Scientist: The target is an HTH luxR-type domain-containing protein from Tessaracoccus, possibly just one domain of it, and the binder is a nanobody.

Target: MGQRLARYPGLVVAPNPVAGGVDGALTRRQREVLQALAEGGTMADVARRLVVSTETVRSTAKAAYKRLGAGDRAGALAIARARGLI

Starting nanobody: QVQLQESGGGLVQAGGSLRLSCAASGTISSITTGGWYRQAPGKQREWVAGINRDGKIRYADFVKGRFTISRDNAKNTVFLQMNSLKPEDTAVYYCNRYYWSGDTLISPWGKGTQVTVSS

Folding the sequences together gives this model.
Amino acid sequence: MGQRLARYPGLVVAPNPVAGGVDGALTRRQREVLQALAEGGTMADVARRLVVSTETVRSTAKAAYKRLGAGDRAGALAIARARGLI
Amino acid sequence: QVQLQESGGGLVQAGGSLRLSCAASGTISSITTGGWYRQAPGKQREWVAGINRDGKIRYADFVKGRFTISRDNAKNTVFLQMNSLKPEDTAVYYCNRYYWSGDTLISPWGKGTQVTVSS
């Protein structure tokens, strides 16, 4: 009766993420804004698509950038895509 | 998968009315926004109207009270009532909606429905 648990390489990697265990849990609002930004257009265009004010898009985007450790839109989108957040 | 289907387009005389529908099918855990866009031949796609999860509504300036956006959440459908149609409203009308399906954000476009307004 051999019930030995085998450790898989993927399981060992999961407890120690190389990316520094970043808080990848953006809010749903932040993910919606990043997804809309990824589809293109200005902050005003995104605001129209999401039916919110342009200032709401800007403030939500800034909060998302901070959570991702990004300094600008291009950096934030690159990080979000790499982490599957968008 | 969420799929969008626009319907309700057609040929109408100036001054007439049409009601467009954008029905969504598939598994949807929450609805966020719905929007209508149009594209005339040789022109860029332009935003027409939108409605968000809270029911806030906005229209492009050219609408000038002629169009009304609405929705039926039970049927996952967004509508555009178009009154007082003008020849310059002739275009393919597209819907785009944002949905959450579980933890997956989906932002599909429909295939469009033709609206033709004759003099």

How do they sit together?

Colleague: Numbering each chain sequentially, the nanobody's CDR3 lies against the target's helical residues from R28 to E39. CDR2 meets the loop at V51 and V52, while CDR1 and the framework touch E32 and R48 to L50. All structures and outcomes here are computed predictions, unverified by measurement.

Scientist: The first round pairs R53H in CDR2 with Y98W in CDR3. R53 sits near the target's like-charged R29; Y98 contacts Q35, A36 and L50 and hydrogen-bonds to E39. Are these mutations likely to reinforce the interaction?

Colleague: No, they likely undermine it badly, leaving no reliable pose. Tryptophan is bulkier and lacks tyrosine's hydroxyl, which may matter, but either mutation could be responsible.

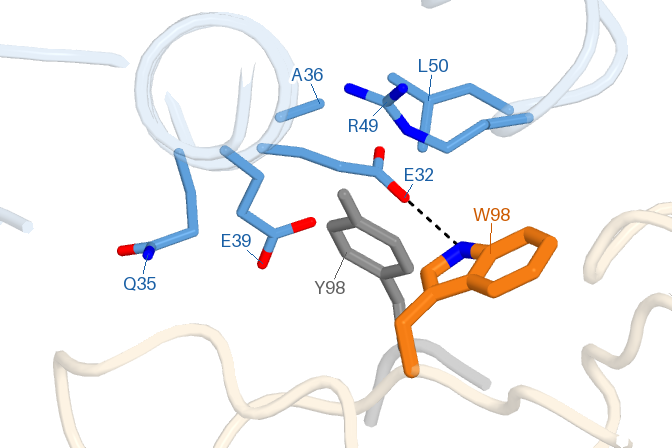
Y98W near the target's Q35, A36, E39 and L50, with the old side chain gray, the new one orange and target residues blue. These views use one predicted model apiece and draw its polar contacts as dashes; a bond that most other predictions lack is treated as absent in the text.

Scientist: In CDR2, R58 rests on the target's V51 and hydrogen-bonds to the V52 backbone. Weaker or stronger with R58Y?

Colleague: Much weaker, by prediction, and the model cannot place the binder confidently. A rigid ring may fit this loop less well than a flexible chain.

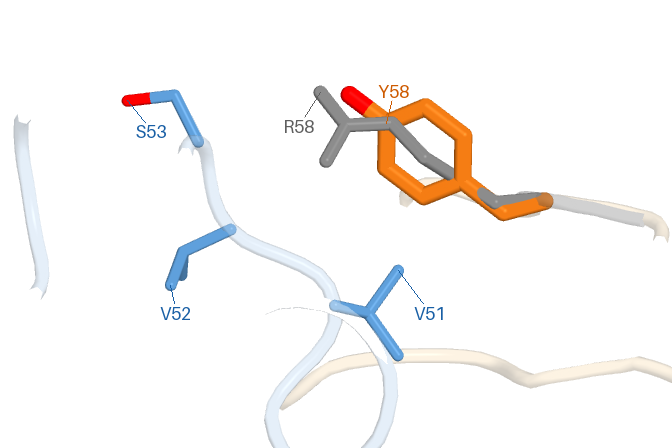
R58Y beside the target's V51, V52 and S53.

Scientist: G50 in CDR2 only grazes the target's V51. Were the binder to carry G50Q, how would it fare?

Colleague: Likely far worse than the baseline, with no dependable pose. Glycine may leave room for the target's loop that glutamine would crowd.

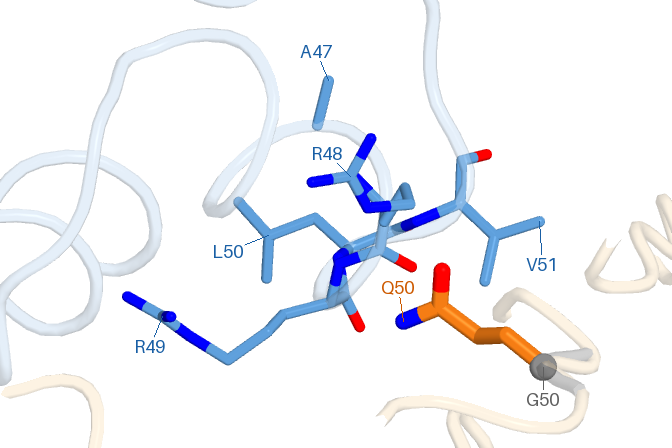
G50Q near the target's R49, L50 and V51.

Scientist: N52 in CDR2 lies against the target's V51 and hydrogen-bonds to its backbone. Is N52G likely to reinforce binding?

Colleague: No, likely to undermine it, and the pose becomes uncertain. Glycine has no amide side chain, so it presumably gives up both contacts.

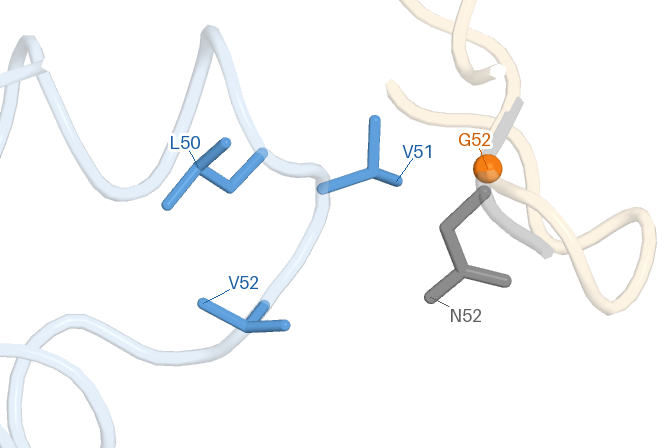
N52G beside the target's L50, V51 and V52.

Scientist: Back to Y98, which touches the target's Q35, A36, E39 and L50. Weaker or stronger with Y98E?

Colleague: Predicted to be far weaker, without a trustworthy pose. Glutamate removes the ring and brings a negative charge near E39, probably a poor trade on both counts.

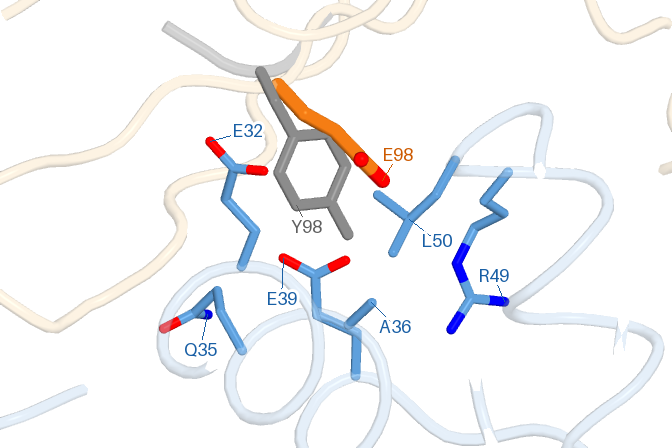
Y98E among the target's Q35, A36, E39 and L50.

Scientist: S107 in CDR3 also hydrogen-bonds to the target's E39. How would S107G fare?

Colleague: Likely worse than the baseline, with the placement in doubt. Losing the hydroxyl probably costs that bond, and glycine may loosen the loop.

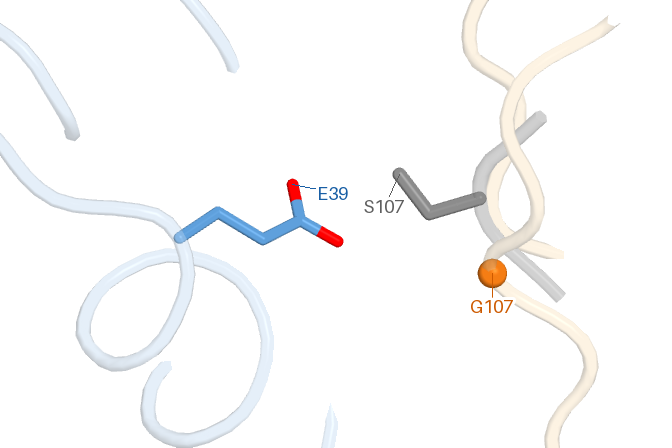
S107G next to the target's E39.

Scientist: Take T33S, R58N and G102P together. T33 in CDR1 touches the target's L50, R58 holds V51 and V52, and the backbone of G102 in CDR3 bonds to R28. Likely to reinforce the interaction?

Colleague: No, likely to undermine it severely; no convincing pose emerges. Proline constrains the backbone and asparagine shortens the reach at 58, but their effects cannot be separated from the serine's.

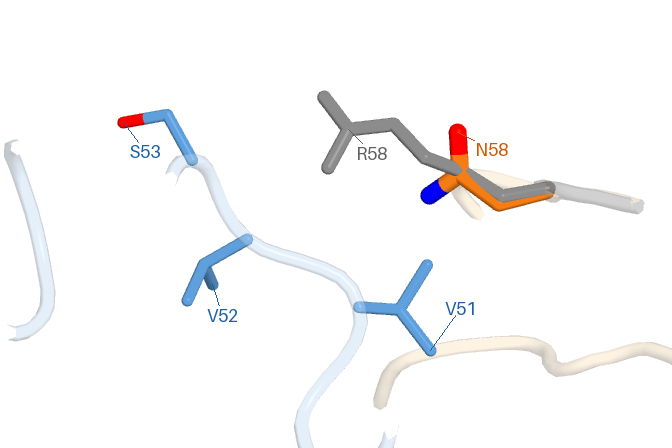
R58N beside the target's V51, V52 and S53.

Scientist: T32 in CDR1 leans on the target's E32. Weaker or stronger with T32V?

Colleague: Stronger, the model predicts, so this becomes the baseline. V32 still leans on E32. Swapping a hydroxyl for a methyl may suit the glutamate's nonpolar stem, though the contact itself doesn't explain the gain.

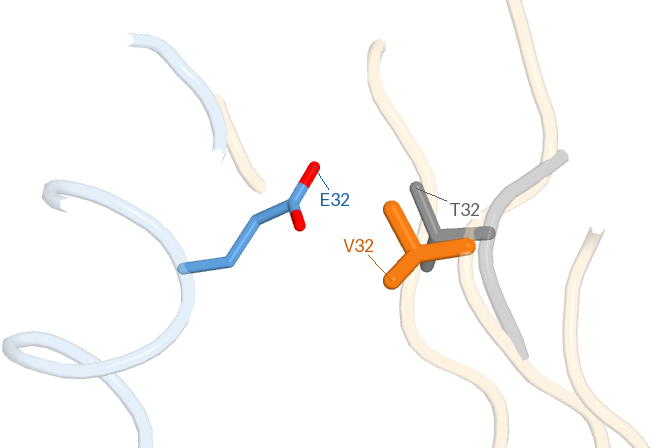
T32V against the target's E32.

Scientist: Next come T33L, R53Y and D103T. In this baseline, T33 touches the target's L50, R53 contacts R29 and forms a salt bridge with E32, and D103 in CDR3 bridges to R28 and R31. How would that fare?

Colleague: Likely far worse, with no settled pose. Removing charged partners on both loops is a plausible cause, although the larger leucine could contribute.

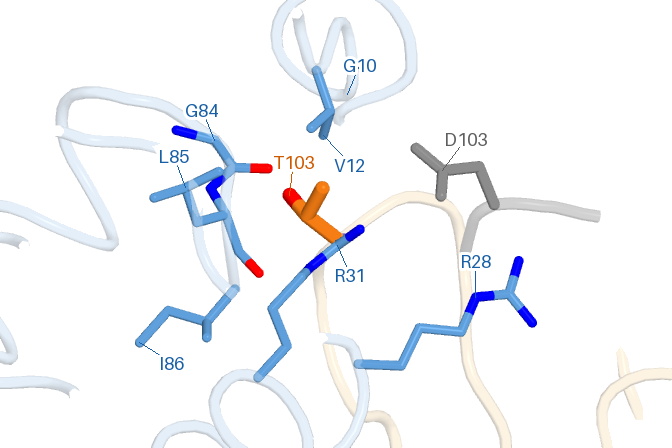
D103T near the target's R28 and R31.

Scientist: What about K56R with R58M, both in CDR2? K56 now just brushes the target's V51, while R58 contacts V51 and bonds to the V52 backbone. Is reinforcement likely?

Colleague: Yes, binding is likely reinforced, and both mutations carry forward. R56 lies against V51 and V52, and M58 keeps the V51 contact without the hydrogen bond. That bond appears dispensable here, perhaps because long, flexible chains cover the valines well, but neither mutation earns the credit alone.

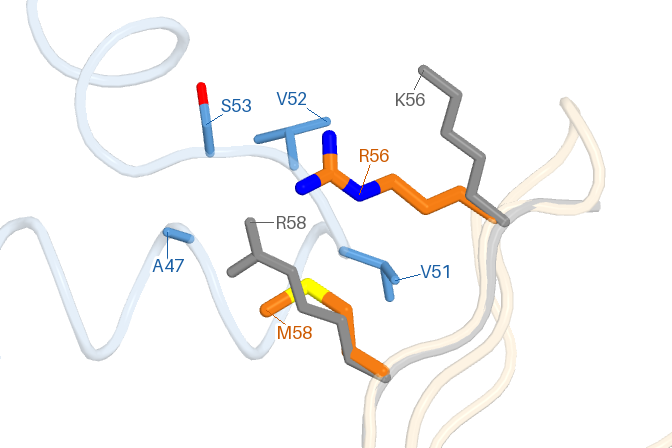
K56R and R58M beside the target's V51, V52 and S53.

Scientist: N52 bonds to the target's V51 backbone and S107 to E39. Weaker or stronger with N52T and S107M?

Colleague: Much weaker in the prediction, and no pose is reliable. Threonine may fall short of the backbone, and methionine cannot replace serine's hydrogen bond.

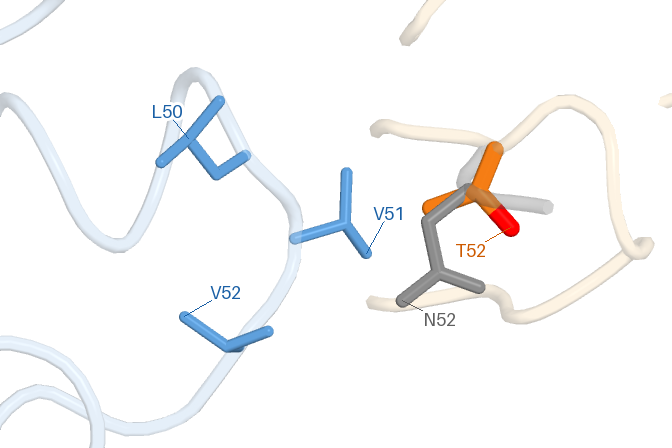
N52T near the target's L50, V51 and V52.

Scientist: Consider N52V, I57Y and M58I, all in CDR2. N52 and M58 contact the target's V51, and I57 skims it. How would the binder fare?

Colleague: Likely far worse than the baseline. It takes a different pose, with V52 on the target's R81, I58 on A82 and Y57 making no consistent contact. Together the mutations may spoil the fit to the V51 loop.

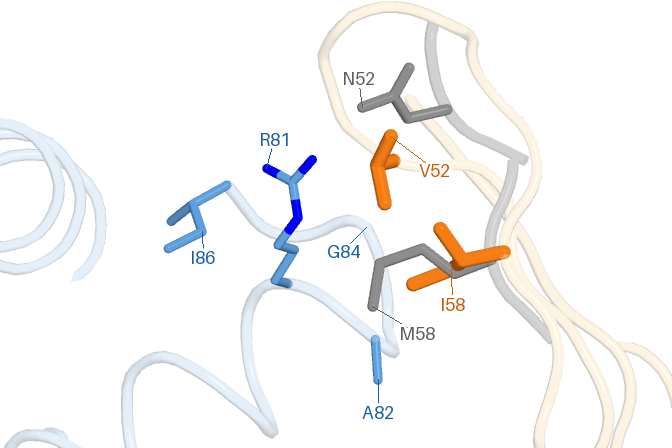
N52V and M58I with the target's R81 and A82.

Scientist: Now N52F, I57L and Y98T. N52 bonds to the target's V51, I57 skims it, and Y98 contacts A36 and L50 and bonds to E39. Likely to reinforce the interaction?

Colleague: No, likely to undermine it greatly, with no credible placement. Phenylalanine cannot make the amide's bond and threonine has little of tyrosine's reach, so two anchors may go at once.

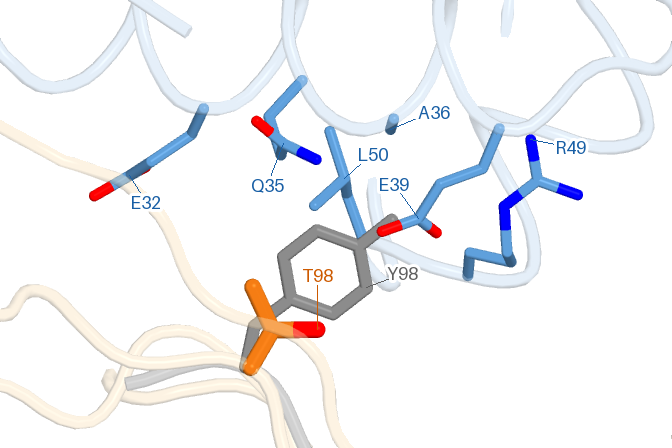
Y98T near the target's A36, E39 and L50.

Scientist: The binder's V32 sits on the target's E32, and I57 hardly reaches V51. Weaker or stronger with V32H and I57L?

Colleague: Far weaker, as modelled. H32 has no lasting target contact, L57 remains marginal, and D103 loses its salt bridge to R28. Histidine may fit poorly where valine sat, though the leucine could also play a part.

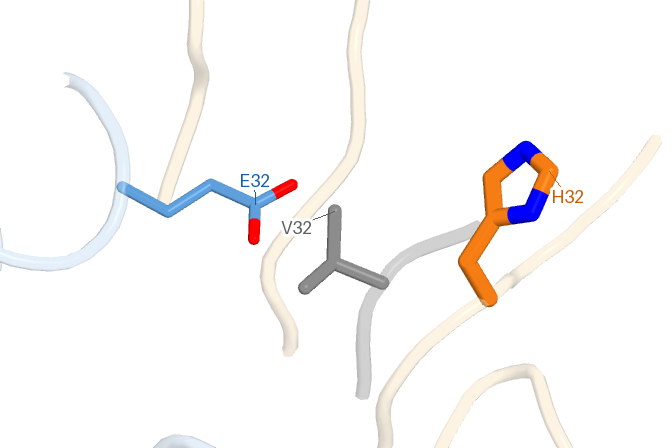
V32H near the target's E32.

Scientist: How would T33M, D54E and W100D fare? T33 touches the target's L50, D54 in CDR2 forms a salt bridge with R29, and W100 in CDR3 covers R28, R31 and E32, hydrogen-bonding to E32.

Colleague: Likely far worse than the baseline, with the pose unresolved. I suspect the replacement of a broad ring by a small acid near E32, but that mutation isn't isolated.

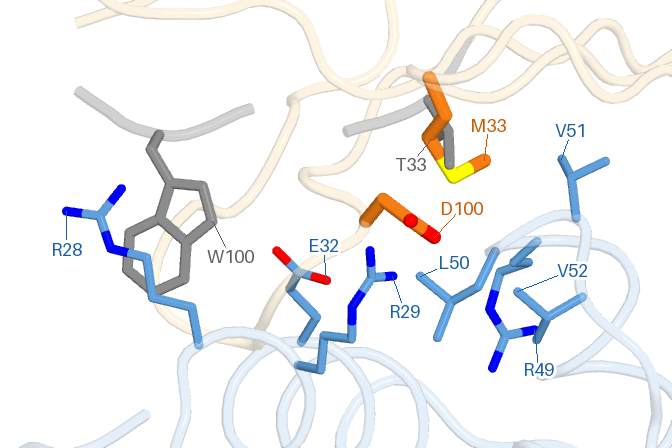
W100D and T33M with the target's R28, E32 and L50.

Scientist: Take S30D and T33S in CDR1, with I106K in CDR3. S30 grazes the target's R28, T33 touches L50, and I106 has no regular contact. Are they likely to reinforce binding?

Colleague: Yes, likely reinforced, and all three join the baseline. D30 forms a salt bridge with R28, while D103 loses its own to that residue. S33 keeps L50 and bonds to the R49 backbone, and Y98 gains packing against E39 and R49 plus a hydrogen bond to R49. K106 makes no steady contact. The smaller serine may let the surfaces settle closer, though the gain belongs to the set.

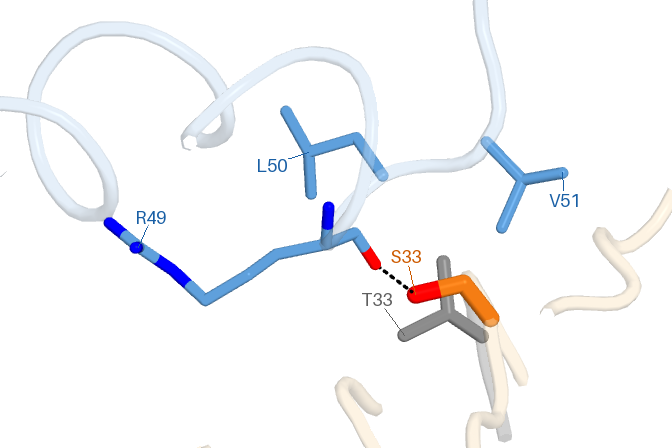
T33S beside the target's R49, L50 and V51.

Scientist: S33 and N52 bond to the target's backbone at R49 and V51, while L105 in CDR3 rests on E32 and Q35, its backbone bonding to Q35. Weaker or stronger with S33K, N52D and L105K?

Colleague: Predicted to be much weaker, with no confident placement. Three new charges enter closely fitted sites, and aspartate lacks asparagine's hydrogen-bond donor; any of these could be responsible.

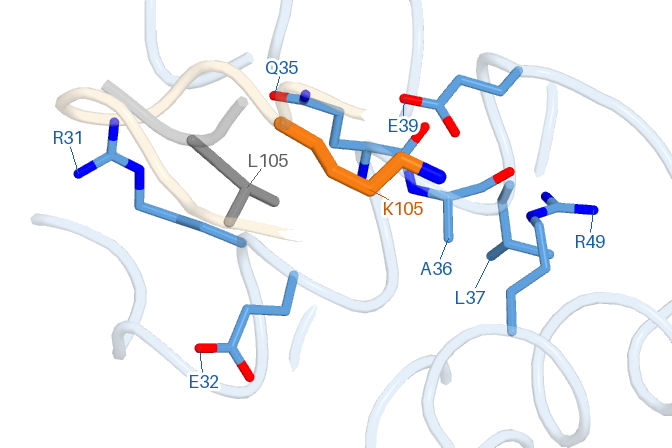
L105K near the target's E32 and Q35.

Scientist: Which design comes out best overall?

Colleague: The one with S30D, T32V, T33S, K56R, R58M and I106K. It is predicted to be far better than the start, with a confidently modelled interface.

Final nanobody: QVQLQESGGGLVQAGGSLRLSCAASGTISDIVSGGWYRQAPGKQREWVAGINRDGRIMYADFVKGRFTISRDNAKNTVFLQMNSLKPEDTAVYYCNRYYWSGDTLKSPWGKGTQVTVSS

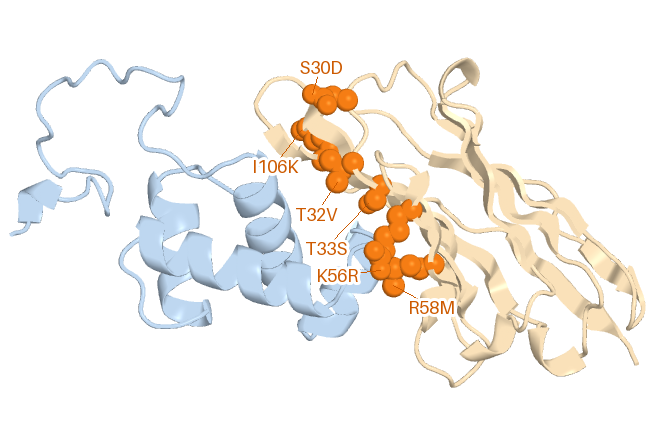
The final complex, with the target pale blue, the binder pale orange and side chains that differ from the start as orange spheres.

Scientist: So what does this target want from a binder?

Colleague: Along its helical face, the predictions favor aromatic anchors with polar groups: the binder's Y98 spanning A36, E39, R49 and L50, and W100 across R28, R31 and E32. They also favor a hydroxyl at 107 for E39 and a compact valine at 32, with L105 retained against E32 and Q35. In the best design, the binder's D30, D54 and D103 pair with the target's R28, R29 and R31, respectively, and R53 pairs with E32.

Around the target's R49 to V52, the predictions favor backbone hydrogen bonds from S33 and N52, room left by G50, and long, flexible side chains at 56 and 58. They argue against an acid at 98, a ring at 58, added bulk at 50, and stripping the polar side chain from 52 or 107. Larger residues at 33 and changes at 100, 102, 103 and 105 fare poorly only in combinations, so those warnings are less certain.